# Substitutions in a minibinder against a cofactor biosynthesis protein

Target, the dinitrogenase iron-molybdenum cofactor biosynthesis protein from Bacillota: MGYKVAVASSDGKVVNTHFGRALNFLIFEINEDGWEFLESRENRPACSYGEHSEGGLLYSAELLADCKIVLASMIGSGAIQVLEQKGIKAFAAAGYIDELLDRLVNPKIKI

Starting design, a helical minibinder of 90 residues: MSDERLRRLLAEARRIAREVARENGGGEDRGVLERLAKYAEFVEARDRLSERDRRELAREYKELLREARDPRVRRALSLLAMYFVSARAR

Computed backbone of the complex, before any changes:
């Protein structure tokens, strides 16, 4: 049995994108055997020109409603609160996506 | 990922496919391994692919992932797909 992780990345290499500015989220599944890439989900960013919209945060949270974890380079407290209301844990993270996902498979990182 | 890291990713995926194929001819994944090789060629040529071709490859990926039984083959497919979607960064 596995769970889904959403990653905000513009290049598929590193976690490098603010949650509110993500044009898409890369969706992965974490299970006993490792991690798998599932799909890219197109997003309507909550943040444009440095401004936030509450509707944009709700759209992104609904888009990711089946995910347990979101990784982004930065994420604001408002977005964290919206995601937590849907049972989604958000983490500010930097680094290579495959290395971060390997850590999620490794029991050092609690879900 | 850097070009060098991405190149290592592609080599790693191909190495995994060869290793699985040697263990018992690929077993139930023999057909998937052949299609994985073709998929990798398209991933390498990603900058020349039309939007229609990219959508067709996304569908092919989902089929391959659903059919693959060996976790190593599924990992190789995942690595290739990450590279493929990253090709649209500007």
């Amino acid at each position: 049995m596995g769970y889904k992780v959403a990653v905000a990345s513009s290049d598929g290499k590193v976690v490098n994108t603010h949650f509110g500015r993500a044009l898409n989220f890369l969706i992965f599944e974490i299970n006993e055997d490792g991690w798998e890439f599932l799909e890219s989900r197109e997003n309507r960013p909550a943040c444009s020109y440095g401004e936030h919209s509450e509707g944009g945060l709700l759209y992104s949270a609904e888009l990711l409603a089946d995910c347990k974890i979101v990784l982004a380079s930065m994420i604001g407290s408002g977005a964290i609160q919206v995601l937590e209301q849907k049972g989604i844990k958000a983490f500010a993270a930097a680094g290579y996506i495959d290395e971060l996902l390997d850590r999620l498979v490794n029991p050092k990182i609690k879900i | 990922m850097s070009d060098e890291r991405l190149r290592r990713l592609l080599a790693e995926a191909r190495r995994i496919a060869r290793e699985v194929a040697r263990e018992n001819g690929g077993g139930e994944d023999r057909g998937v391994l052949e299609r994985l090789a073709k998929y990798a060629e398209f991933v390498e040529a990603r900058d020349r692919l039309s939007e229609r071709d990219r959508r067709e490859l996304a569908r092919e990926y989902k089929e391959l992932l659903r059919e693959a039984r060996d976790p190593r083959v599924r990992r190789a497919l995942s690595l290739l797909a990450m590279y493929f979607v990253s090709a649209r960064a500007r």

The target's site spans strands bearing hydrophobic L26, F28, W35, F37 and L38 alongside acidic E29, E36, E39 and E42. It also includes the S10–K13 loop and Y96, I97 and D98.

All structures and binding effects here are computed predictions, not experimental measurements. Each step makes substitutions in the template, the best binder so far.

## Step 1: L77V, M82Y, R88N

In helix 4, M82 rests against target F28, W35, F37 and I97, while L77 and R88 have no lasting target contact. The modelled interaction gets much stronger, and this becomes the template.

Y82 keeps the aromatic contacts, gives up target I97 and hydrogen-bonds to the target G12 backbone. Elsewhere, binder R55 gains a salt bridge to target E42, and binder Y61 loses target F37. A ring with a polar tip plausibly suits this hydrophobic patch beside a loop, though its effect is not isolated.

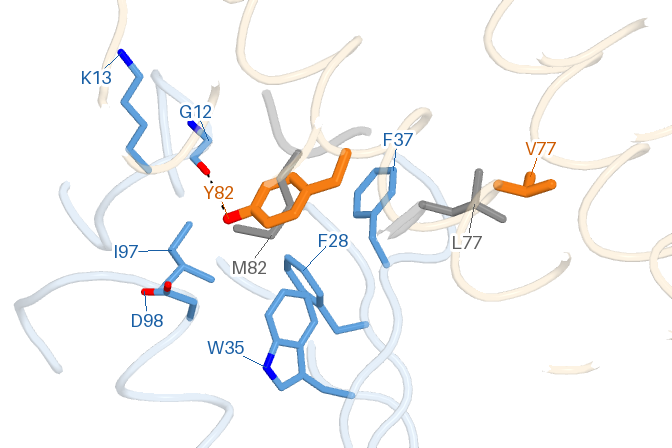
M82Y and L77V, with old side chains in gray, new ones in orange, and target residues including G12, F28, W35 and F37 in blue. These views use one predicted model apiece and draw its polar contacts as dashes; the text follows the consensus of the predictions, so the two can differ.

## Step 2: K62L, R74Y

K62 in helix 3 forms a salt bridge with target E39, as R74 in helix 4 does with target E29 and E36. The change is computed to be strongly unfavorable. No reliable binding arrangement emerges, probably because neutral side chains cannot complement these acids.

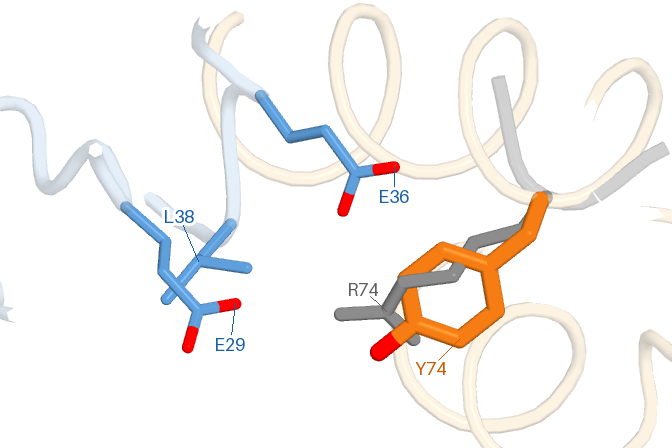
R74Y overlaid on the template's pose, near target E29, E36 and L38.

## Step 3: D3V, R5E, L65F, Y82H

In helix 1, D3 grazes target K13 and R5 pairs with target D98 and E99. L65 in helix 3 meets target L38, and Y82 covers the aromatic patch. The modelled interaction gets much weaker, with no dependable placement. Repulsion between binder E5 and the target's acids is one possible cause.

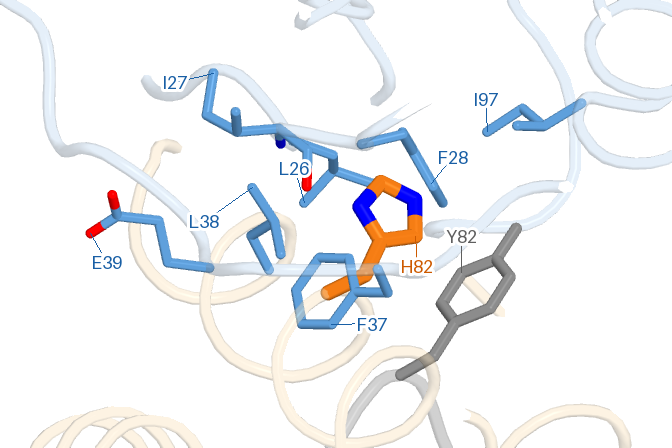
Y82H superimposed on the template's pose, beside target F28 and F37.

## Step 4: R74Y, Y82K

R74 pairs with target glutamates, and Y82 lies against the target's aromatic rings. Replacing both is computed to be highly unfavorable, leaving the docking uncertain. The likely costs are lost salt bridges and a charge on a hydrophobic surface.

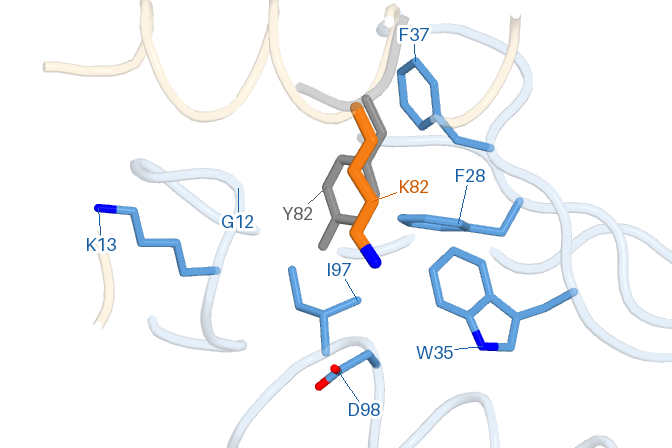
Y82K in the template's pose, with target F28, W35 and F37.

## Step 5: D3E, L65A, S78E

D3 brushes target K13, L65 touches target L38, and S78 in helix 4 hydrogen-bonds to the target F37 backbone. A far weaker modelled interaction results, without a clear binding mode. Glutamate may fit poorly so close to the strand, and alanine offers less packing surface.

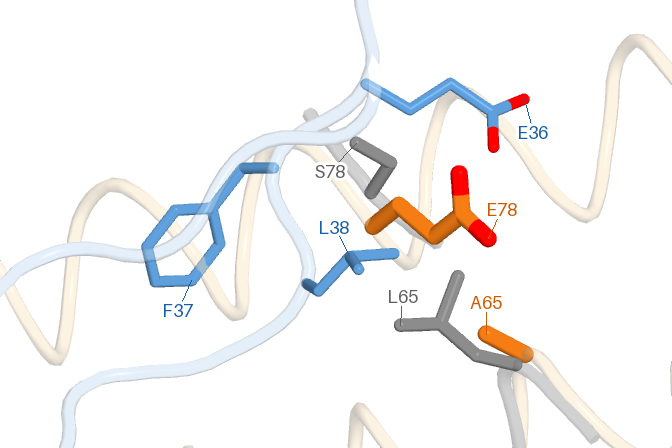
S78E and L65A overlaid on the template's pose, along target E36, F37 and L38.

## Step 6: L6I, L65E, S78D, A89I

L6 in helix 1 contacts target K13, L65 and S78 hold the target strand, and A89 in the terminal loop meets target D11. The set is computed to be very unfavorable, and the binder cannot be placed reliably. Adding carboxylates beside an acidic strand is a plausible cause.

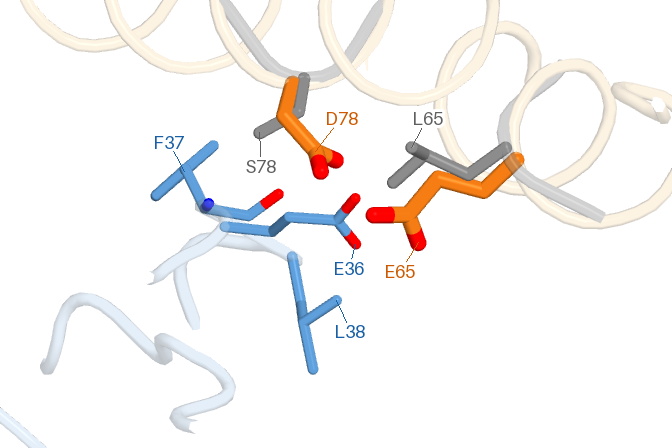
S78D and L65E in the template's pose, beside target E36, F37 and L38.

## Step 7: D3E, Y61F, E63R, S86V

D3 just reaches target K13, and S86 in helix 4 hydrogen-bonds to the target G12 backbone. Y61 and E63 in helix 3 have no persistent target partner. The modelled interaction gets stronger, and all four substitutions carry forward.

E3 forms a salt bridge with target K13, while V86 trades the hydrogen bond for packing across target G12 and K13. Longer reach and added nonpolar contact may both help.

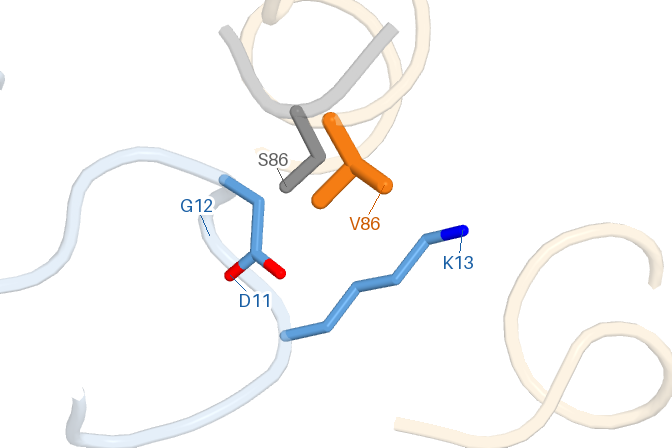
S86V beside target D11, G12 and K13.

## Step 8: E51R, K62R, A81L, A89R

E51 in helix 3 sits near the like-charged target E42, and K62 pairs with target E39. A81 in helix 4 touches target F37, and A89 touches target D11. Together the substitutions are computed to be strongly unfavorable.

R51 finds no partner, R62 keeps contact but loses the salt bridge, and L81 and R89 retain their neighbors. Binder V85 loses target L26, suggesting that the added bulk shifts helix 4.

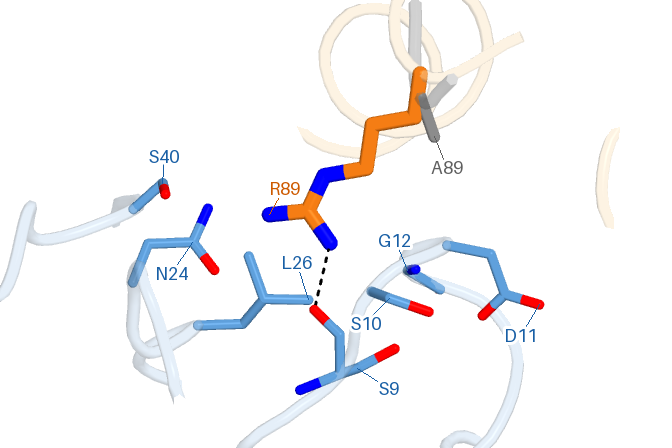
A89R near target S10, D11 and L26.

## Step 9: R5I, K62R

R5 and K62 form salt bridges with target D98 and E39, respectively. Here the modelled interaction gets weaker. I5 only grazes target K13 and D98, R62 again lacks the bridge, and binder M1 loses a backbone hydrogen bond to target K13. Lost charge pairing probably contributes.

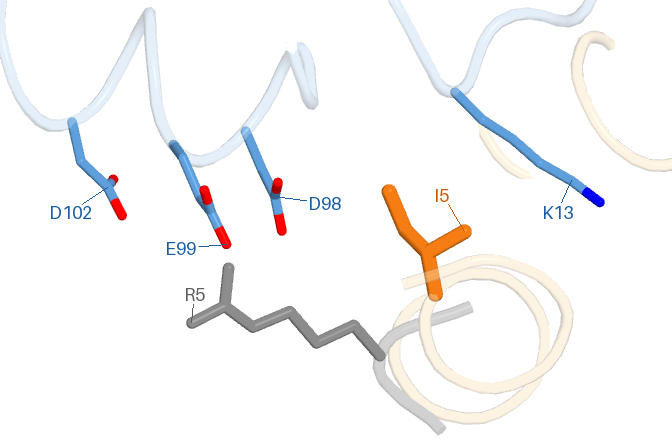
R5I with target K13, D98 and E99.

## Step 10: E3D, Y82M, V85A, V86S

E3 and V86 contact the target loop, Y82 spans that loop and the aromatic patch, and V85 in helix 4 meets target L26 and F37. The modelled interaction becomes much weaker, with no trustworthy pose. Three substitutions restore starting residues, so undoing earlier gains while shrinking V85 may remove too much contact.

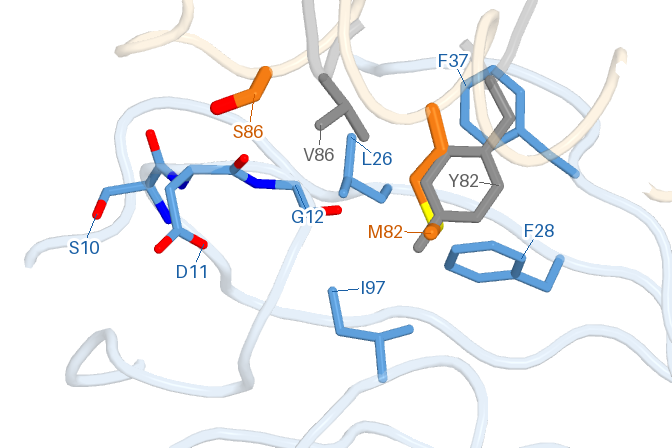
Y82M and V86S near target G12, F28 and F37.

## Step 11: I16V, E19R

Both residues lie in helix 1, without sustained target contact. The pair is computed to be favorable and joins the template.

Neither new side chain engages the target. Binder M1 gains contact with target W35 and a backbone hydrogen bond to target D98, while binder R5 loses its packing there. Helix positioning or a more positive charge might help, but the contacts do not establish why.

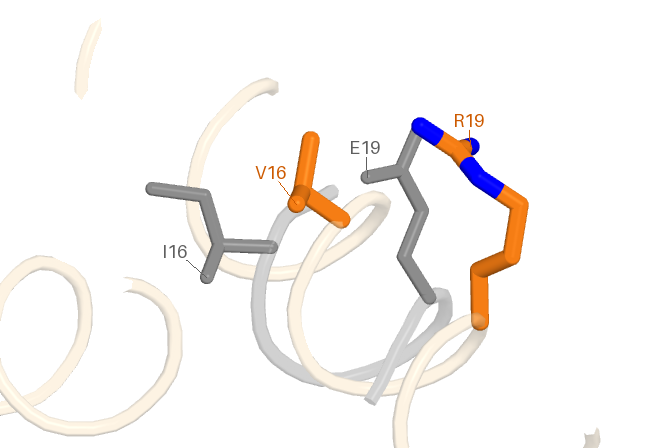
I16V and E19R, with no target residue near enough to draw.

## Step 12: E3D, K62E, R74V, Y82W

E3 now only skims target K13, K62 and R74 pair with target E39 and E36, and Y82 occupies the aromatic patch. This combination is computed to be highly unfavorable and yields no credible docking. Charge reversal facing target E39, another lost bridge and a larger ring could each contribute.

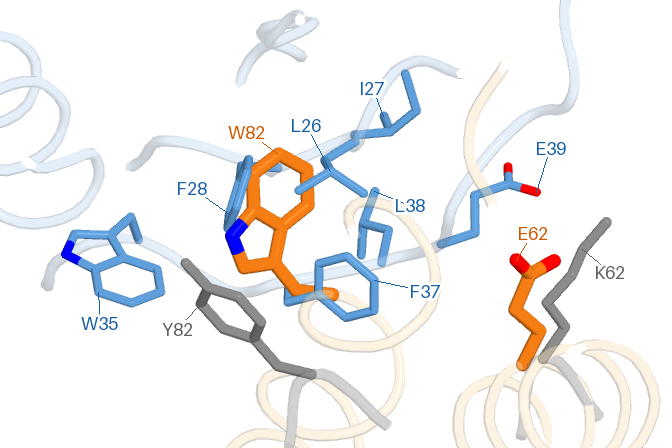
Y82W and K62E overlaid on the template's pose, with target F28, W35, F37 and E39.

## Step 13: Y39I, N88L, A89L

Y39 in helix 2 and N88 in helix 4 lack regular target contacts, while A89 touches target D11. The modelled interaction gets far weaker, and the placement is uncertain. The contacts explain little, though crowding at binder position 89 or a disturbed fold is possible.

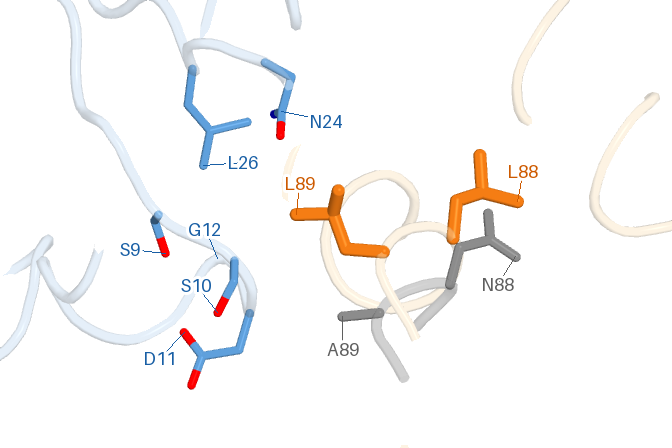
A89L and N88L near target S10, D11 and G12.

## Step 14: R55K, L65A

In helix 3, R55 pairs with target E42 and L65 leans on target L38. Shortening both is computed to be very unfavorable, with no well-defined complex. Since charge is preserved, the loss may reflect arginine's reach, leucine's packing or both.

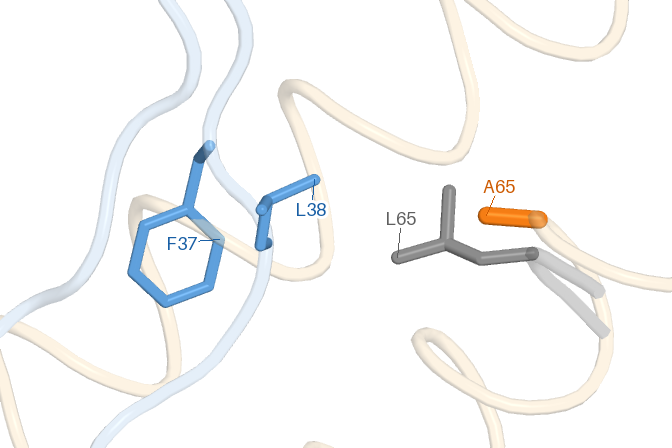
L65A in the template's pose, opposite target F37 and L38.

## Step 15: E3L, R55I, Y82F, A89V

E3, R55 and A89 meet target K13, E42 and D11, respectively, and Y82 hydrogen-bonds to target G12. A much weaker modelled interaction follows, without a reliable pose. Phenylalanine lacks tyrosine's hydroxyl, but losing the R55 salt bridge could matter as much.

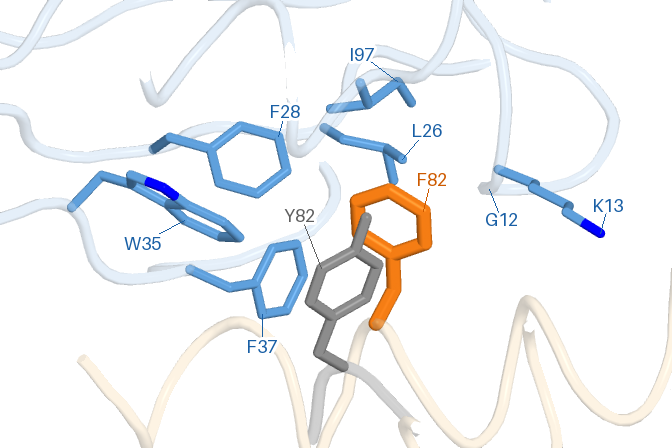
Y82F among target G12, F28, W35 and F37.

## Step 16: M1Y, A81L, Y82N, V86H

N-terminal M1 contacts target K13, W35 and D98, while A81, Y82 and V86 line the target's aromatic patch and loop. The result is computed to be strongly unfavorable, and the binding mode is unresolved. Removing the ring while enlarging its neighbors probably spoils the fit of helix 4.

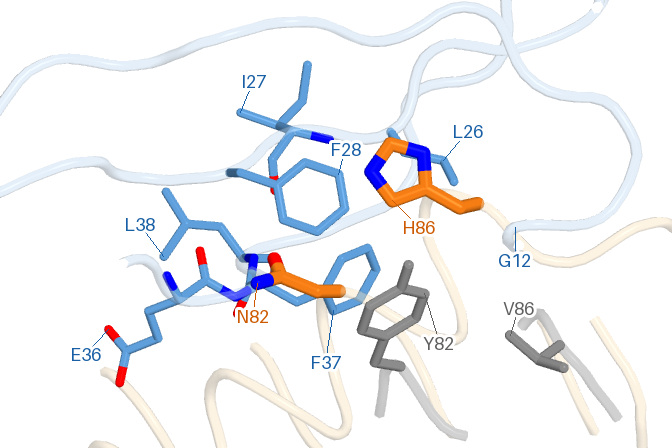
Y82N and V86H superimposed on the template's pose, near target G12, F28 and F37.

## Step 17: M1R, E3R, Y82Q, V85F

M1 and E3 lie by target K13, and Y82 and V85 share target F37. The modelled interaction gets much weaker, with no dependable arrangement. The arginines may repel target K13, glutamine cannot supply aromatic packing, and F85 may be too bulky.

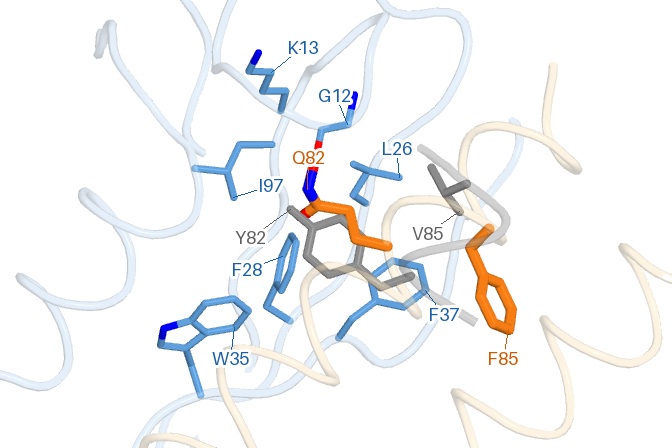
Y82Q and V85F with target L26, F28, W35 and F37.

## The resulting design

The best design is the template from step 11, which also carries the substitutions of steps 1 and 7. Its modelled interaction is much stronger than the starting design's.

Final sequence: MSEERLRRLLAEARRVARRVARENGGGEDRGVLERLAKYAEFVEARDRLSERDRRELAREFKRLLREARDPRVRRAVSLLAYYFVVANAR

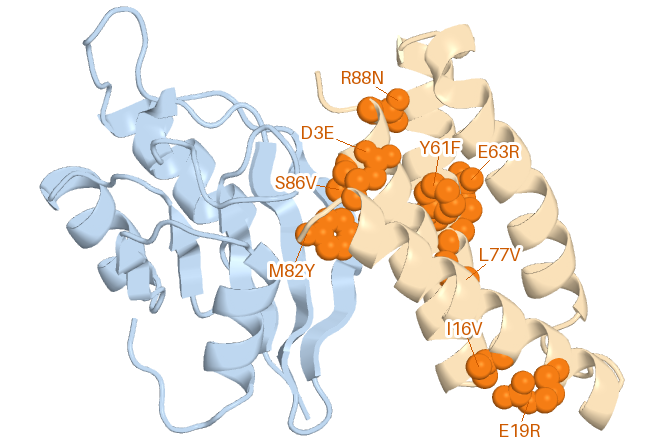
The final complex, with the target pale blue, the binder pale orange and side chains that differ from the start as orange spheres.

## What this target wants from a binder

The predictions favor a helix lying closely along the target's aromatic patch. On the binder, Y82 supplies a ring for target F28, W35 and F37 and a hydrogen bond to target G12. Compact residues surround it: S78 bonds to the target backbone, while A81, V85, V86 and A89 provide close nonpolar contact. L65 covers target L38, and M1 holds target K13, W35 and D98.

Around this core, the predictions favor positive charge, with binder R5, R55, K62 and R74 pairing with target D98, E42, E39 and E36, respectively. Geometry appears to count too, since arginine at binder position 62 does not reproduce lysine's salt bridge.

Designs fare worse in the predictions when they remove these bridges, replace Y82, put acids at binder positions 65 or 78, or enlarge A81 or A89. Every step combines substitutions, so each single-position preference remains an inference.